# Fitting a nanobody to a helical site on an AMP-binding protein

How can a binder cover exposed hydrophobic side chains while accommodating the charges beside them? This site on the AMP-binding protein of Mediterranea massiliensis poses that problem, with helices that mix phenylalanine, leucine and alanine with arginine and glutamate. All structures and binding effects described here are computed rather than measured.

Target: MKKKNDADMLAVIARASNCHAMRPALVLDDRTYTYQELFGLAGSICETLRNLKEDIIGITAENCIETYASILAVLFSGKTYVMLHPDYPAERNCRIARQSGIGLLLYRHCPKFCVNGNRIQL

Starting nanobody: QVQLVESGGGSVQAGGSLRLSCAASGSDFITFYMGWYRQAPGKQRELVAAISLSGRANYADFVKGRFTISRDNAKNTVYLQMNSLKPEDTAVYYCKALVLTIDETLGIKDYWGQGTQVTVSS

Backbone model:
């Protein structure tokens, strides 16, 4: 169940992108990404997700812009995301995926675990 | 609400050039993608070119380097430069935008322009 405050926070982030497109949105390691870069990638993922019937989307938690853009894209698309963590044992991630009903996995780097359903490398 | 207004269509001889423009206007929105579709009489509407918020462009195979898409984010305007036009390029050209709406209800939605006629004579 999605909390009410998550929707309000999402709108705040979207407005920040509209008002501050060229300002820093994320700092990952020594790289700085603007709102335009983040939302550009999120928009590309939204375009991909719109044509797919899967409603429950797995996202591999990698500390990269693709992970954050995927979270935004899934939420903007009105879908549900489930985080899978590469540092978990593979059986744990498989169990989470199975119990959550994930039909699609988004990832940047090939995961060491398997899930049922489709996979899209970002 | 978001509105898309196309301009720049018209008639040219084969080998000629045209530049189409499409401006998005409204309050509290982000255009994730803007692009051009075309529809000739009796045919299905088909993608010509699209460009993301970050400036990444993709083109239909039939374009073969003849058309160039670009956008001005400050003006929320997309352009299609069409060179080396052929009679088979004759169609109504429609602007499309994938838009994140923020003001009323947060979500993604397609917006279409009214279309502008391009006619290429031999």

Numbering is sequential along each chain, without an antibody scheme. Every swap is in the binder, and each candidate is built from and compared with the current lead, initially the starting nanobody.

## I30R and D110G

Q: What follows from I30R in CDR1 and D110G in CDR3?

A: Predicted binding is greatly reduced, so the current lead stays. I30 lies against target A14, N18 and F39, while D110 forms a salt bridge with target R50. The candidate cannot be placed reliably. Adding charge at a largely nonpolar contact or removing the ion pair could each be responsible.

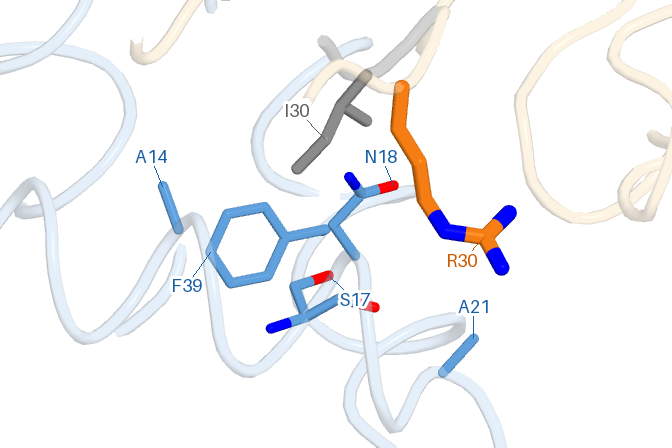
I30R is overlaid on the earlier pose, with the old side chain gray, the new one orange and target residues, including A14, N18 and F39, blue. Each close-up shows one of several predicted models, with close polar atoms joined by dashes; the text follows the consensus of the predictions, so the two can differ.

## F29I and I108V

Q: How do F29I in CDR1 and I108V in CDR3 fare?

A: Predicted binding is improved, and both swaps carry forward. F29 only grazes target N18, whereas I29 makes a backbone hydrogen bond to it. V108 gives up isoleucine's contact with target R50, keeps C46 and F76, and adds a backbone-to-backbone hydrogen bond with F76. Binder L106 also reaches target A11. The smaller side chains may let the backbone settle closer.

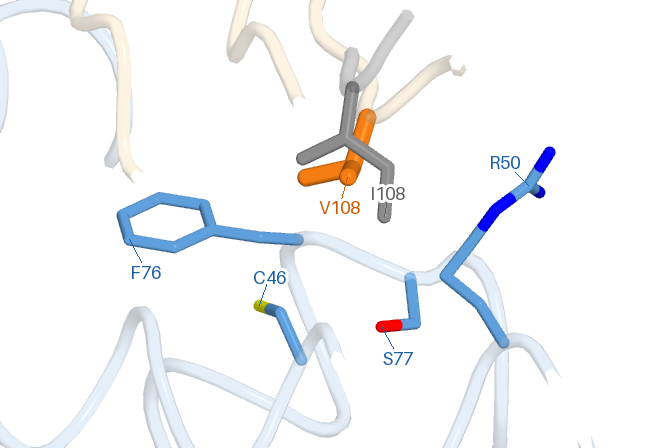
I108V is shown with target C46, R50, F76 and S77.

## D28N and D103Y

Q: What happens with D28N in CDR1 and D103Y in CDR3?

A: The pair leaves predicted binding sharply reduced and is dropped. Both aspartates form salt bridges with target R15. N28 merely brushes that arginine, Y103 rests on target A11 instead, and binder I102 loses its R15 contact too. Leaving R15 without these acidic partners is a likely cost.

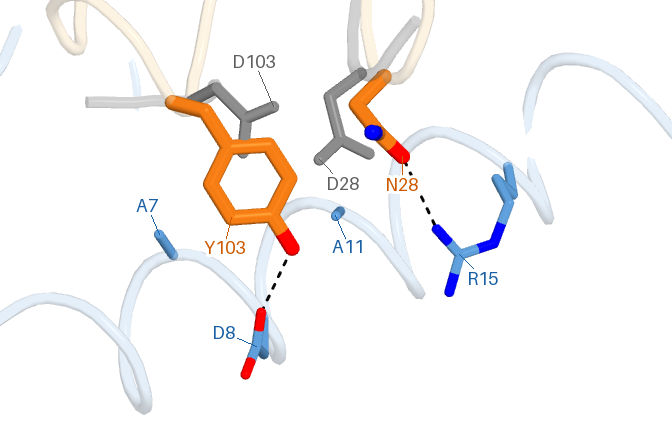
D103Y and D28N appear near target A11 and R15, with the old binder overlaid on the new pose.

## L106T and G107N

Q: What is the effect of the adjacent CDR3 swaps L106T and G107N?

A: With predicted binding improved, this candidate becomes the current lead. T106 keeps leucine's contacts with target L10 and F76 but loses A11. G107 skims target F76, and N107 skims L75 and G78 as well. Binder D28 loses some packing against target R15. These contacts do not readily explain the gain.

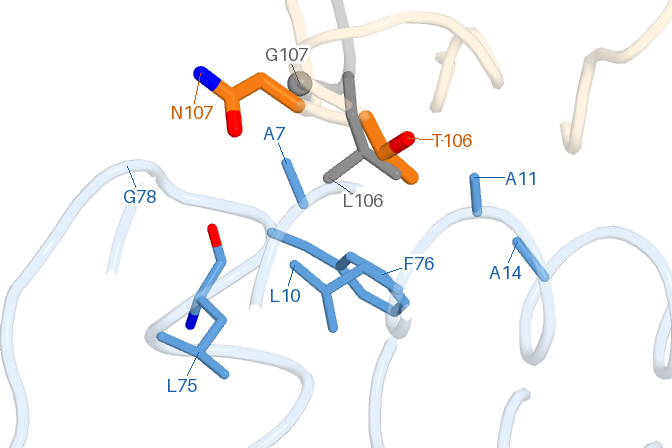
L106T and G107N are shown with target L10, A11, L75, F76 and G78.

## F32N and L100Y

Q: How does the design respond to F32N in CDR1 and L100Y in CDR3?

A: Predicted binding is strongly reduced, and neither swap is kept. F32 covers target F39, G43, C46 and F76, and L100 also meets F76. No dependable complex emerges for the candidate. A small amide and a bulky phenol may both be poor matches for this nonpolar surface.

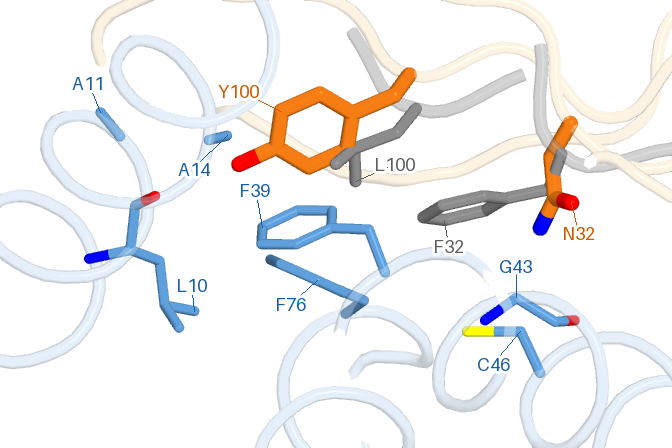
L100Y and F32N are overlaid on the earlier pose near target F39, G43, C46 and F76.

## L53S and I102Q

Q: What do L53S in CDR2 and I102Q in CDR3 do?

A: The current lead stands, because predicted binding is much reduced. L53 rests against target F39, while S53 only brushes G40. Q102 retains isoleucine's contacts with target A14 and R15 but loses A11. Both swaps give up hydrophobic contact, which plausibly explains the decline.

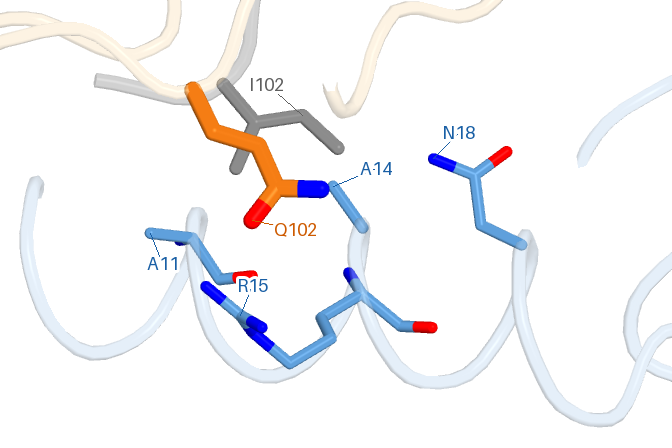
I102Q is shown with target A11, A14, R15 and N18.

## F32E and L98Y

Q: What comes of F32E in CDR1 with L98Y in CDR3?

A: Predicted binding is heavily reduced, and the candidate is set aside. F32 occupies the nonpolar patch around target F39, and L98 lies along target C46, E47 and R50. The new binding mode is uncertain. Burying a carboxylate is probably costly, and tyrosine may crowd the space that leucine fills.

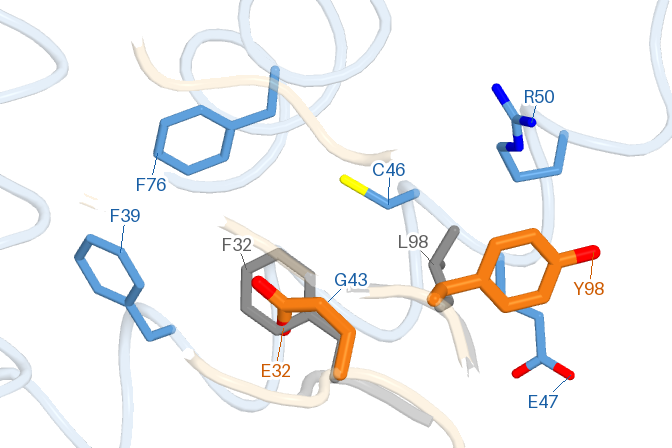
F32E and L98Y are overlaid on the earlier pose near target F39, C46, E47 and R50.

## T106N and D110N

Q: How do two asparagines in CDR3, T106N and D110N, perform?

A: They leave predicted binding greatly reduced, so neither carries forward. N106 keeps threonine's contacts with target L10 and F76, adding A11 and a hydrogen bond to the A7 backbone. However, N110 has no stable partner in place of the salt bridge to target R50, and binder Y33 loses target E47. The lost ion pair may outweigh the new contacts.

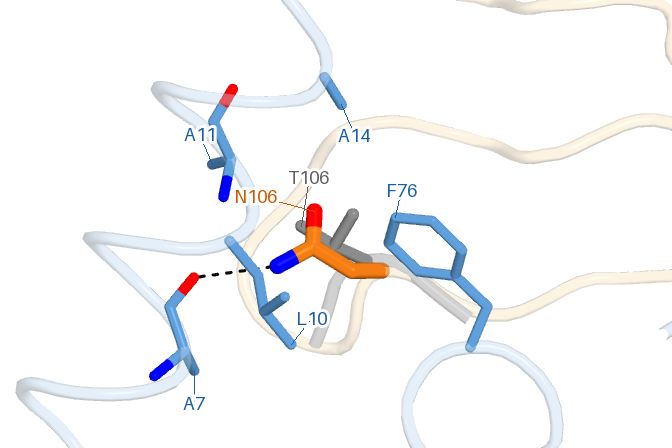
T106N is shown with target A7, L10, A11 and F76.

## Y33R and N107S

Q: What results from Y33R in CDR1 and N107S in CDR3?

A: Predicted binding is improved, making this the current lead. Like tyrosine, R33 lies against target E47, but it also forms a salt bridge with it. Position 107 stays peripheral, with serine grazing target K2 and F76, while binder F32 loses target C46. The new charge pairing is a plausible cause, although the swaps are not tested separately.

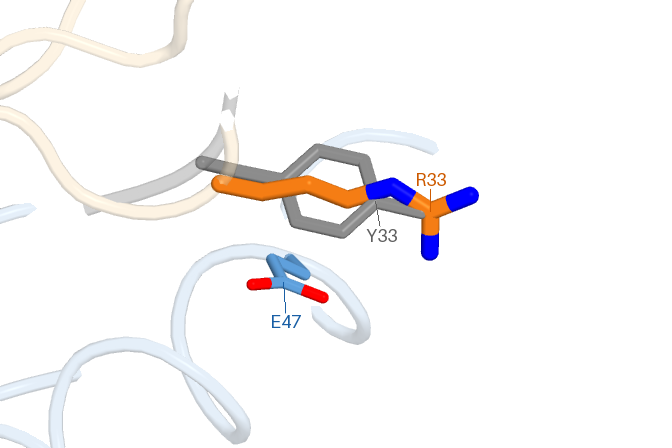
Y33R is shown with target E47.

## T106S and V108R

Q: Where do T106S and V108R, both in CDR3, leave the design?

A: Predicted binding is steeply reduced, and the current lead remains. T106 contacts target L10 and F76 and makes a backbone hydrogen bond to K2. V108 holds target F76 through packing and a backbone hydrogen bond. The candidate has no trustworthy placement, perhaps because arginine brings bulk and positive charge near target R50 while serine removes a methyl group.

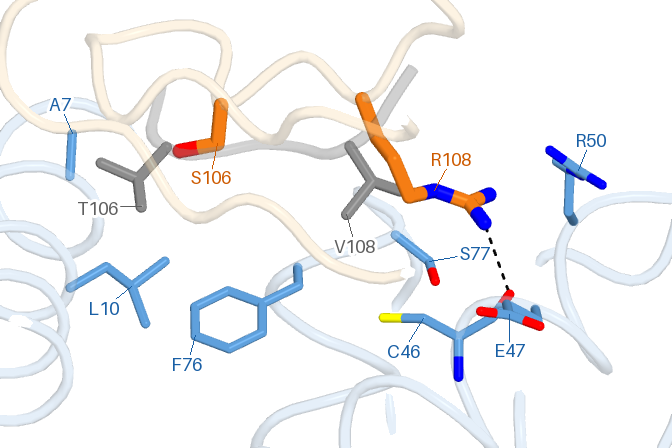
V108R and T106S are shown with target L10, C46, R50 and F76.

## R33T and L100F

Q: How does R33T in CDR1 combine with L100F in CDR3?

A: The candidate is discarded, its predicted binding much reduced. T33 loses the salt bridge to target E47 and finds no lasting contact. F100 keeps target F76 and adds L10, but other contacts shift: binder I30 trades target N18 for F76, and binder F32 trades target F39 for C46. Both the missing charge and displacement by the larger ring may contribute.

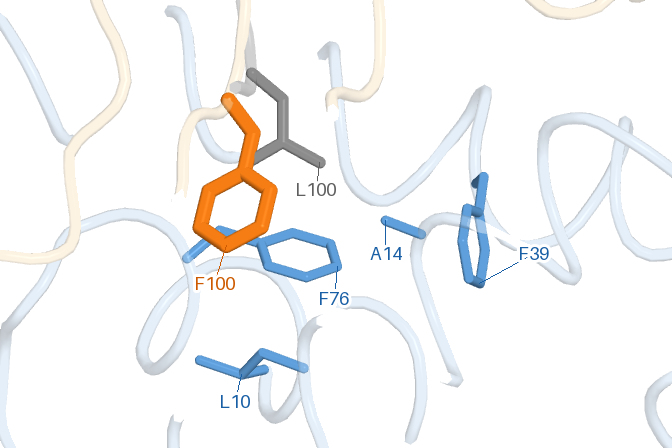
L100F is shown with target L10, A14, F39 and F76.

## F32Q and T106Y

Q: What is the outcome of F32Q in CDR1 and T106Y in CDR3?

A: Predicted binding is severely reduced, so both are dropped. In the current lead, F32 sits against target F39 and G43, and T106 against target L10 and F76. The candidate's contacts cannot be assigned with confidence. As with asparagine and glutamate, a polar residue at binder position 32 seems unsuitable, though a second swap accompanies each.

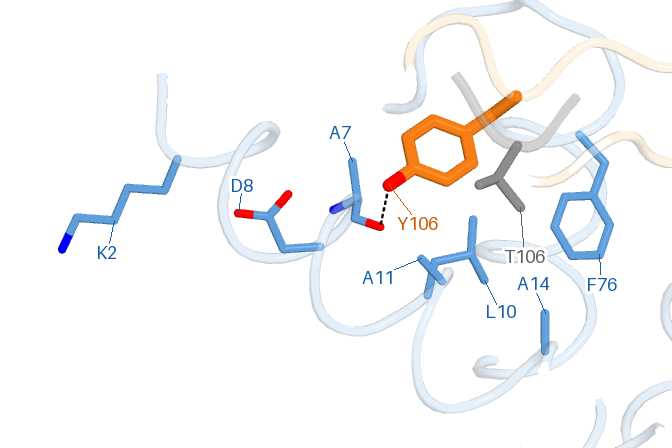
T106Y is shown with target K2, A7, L10 and F76.

## S52I and L100K

Q: What happens when S52I in CDR2 joins L100K in CDR3?

A: Greatly reduced predicted binding leaves the current lead in place. S52 hardly reaches target E47, whereas L100 sits against target F76. No convincing arrangement is found for the candidate. Lysine's charge may be hard to accommodate on that nonpolar surface, but S52I could also contribute.

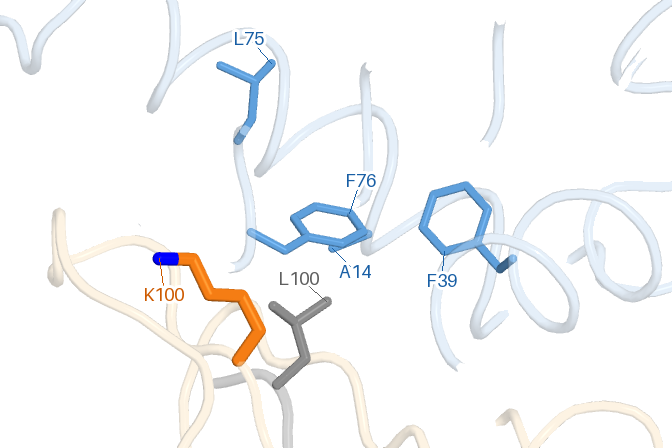
L100K is shown with target A14, F39, L75 and F76.

## D28L and L53R

Q: How do D28L in CDR1 and L53R in CDR2 affect the design?

A: Predicted binding is sharply reduced, and neither is retained. L28 touches target A11 and R15 but cannot make aspartate's salt bridge. R53 keeps leucine's contact with target F39 and adds hydrogen bonds to S17 and N18. Meanwhile, binder F32 loses target F39, and binder I102 loses target R15. The added bonds apparently fail to offset these losses.

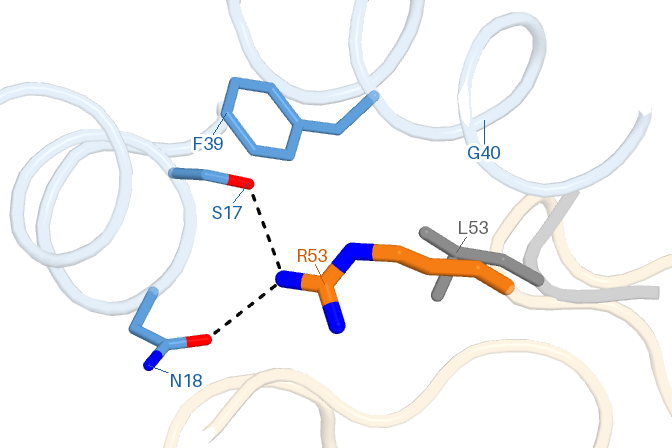
L53R is shown with target S17, N18, F39 and G40.

## I102T and S107Y

Q: What do the CDR3 swaps I102T and S107Y bring?

A: The current lead holds, as predicted binding is strongly reduced. T102 keeps target A14 and R15 and gains a backbone hydrogen bond to R15, but loses A11. Y107 leans on target G78, replacing serine's light contacts. Threonine and glutamine at binder position 102 both lose target A11, suggesting that isoleucine's hydrophobic reach matters, though tyrosine's bulk may also cost something.

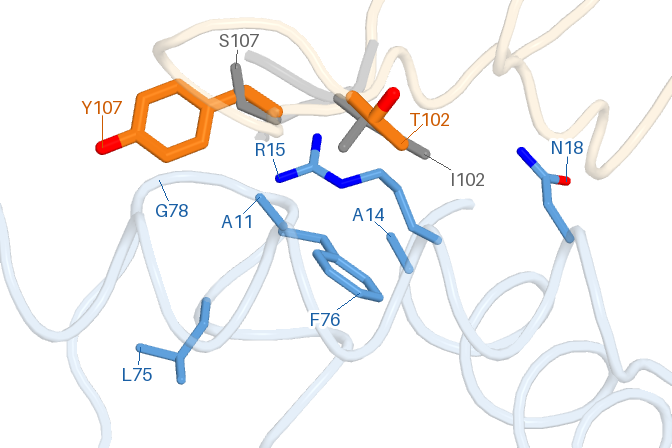
I102T and S107Y are shown with target A11, A14, R15, F76 and G78.

## What the predictions favor

The best design overall is the candidate from the Y33R and N107S step. It differs from the start by F29I, Y33R, L106T, G107S and I108V, and its predicted binding is greatly improved.

Final nanobody: QVQLVESGGGSVQAGGSLRLSCAASGSDIITFRMGWYRQAPGKQRELVAAISLSGRANYADFVKGRFTISRDNAKNTVYLQMNSLKPEDTAVYYCKALVLTIDETTSVKDYWGQGTQVTVSS

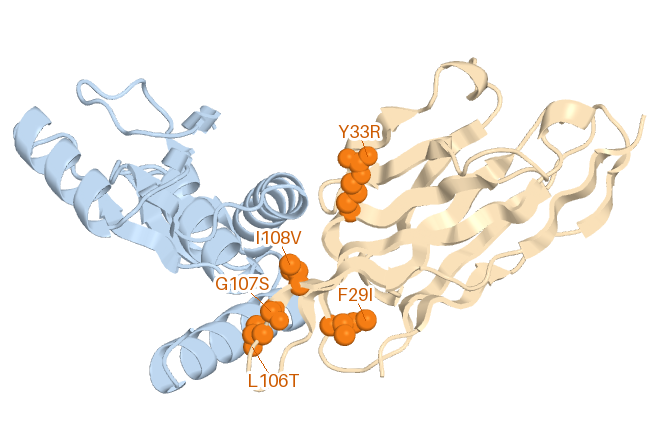
The final complex shows the target in pale blue and the binder in pale orange, with side chains that differ from the start as orange spheres.

Because the swaps come in pairs, preferences at single positions are inferences. The predictions favor a hydrophobic center: binder I30, aromatic F32 and L53 around target F39, binder L100 and V108 on target F76, binder I102 across target A11 and A14, and binder L98 beside target C46.

Around this center they favor complementary charges, with binder D28, R33 and D110 pairing with target R15, E47 and R50, respectively. Backbone hydrogen bonds link binder I29 to target N18, binder T105 and T106 to target K2, and binder V108 to target F76. Threonine appears to suit binder position 106, and a small polar residue suits 107.

The predictions argue against polar or charged replacements in the hydrophobic center, larger rings at binder positions 98, 100, 106 and 107, and giving up a salt bridge for extra contacts elsewhere.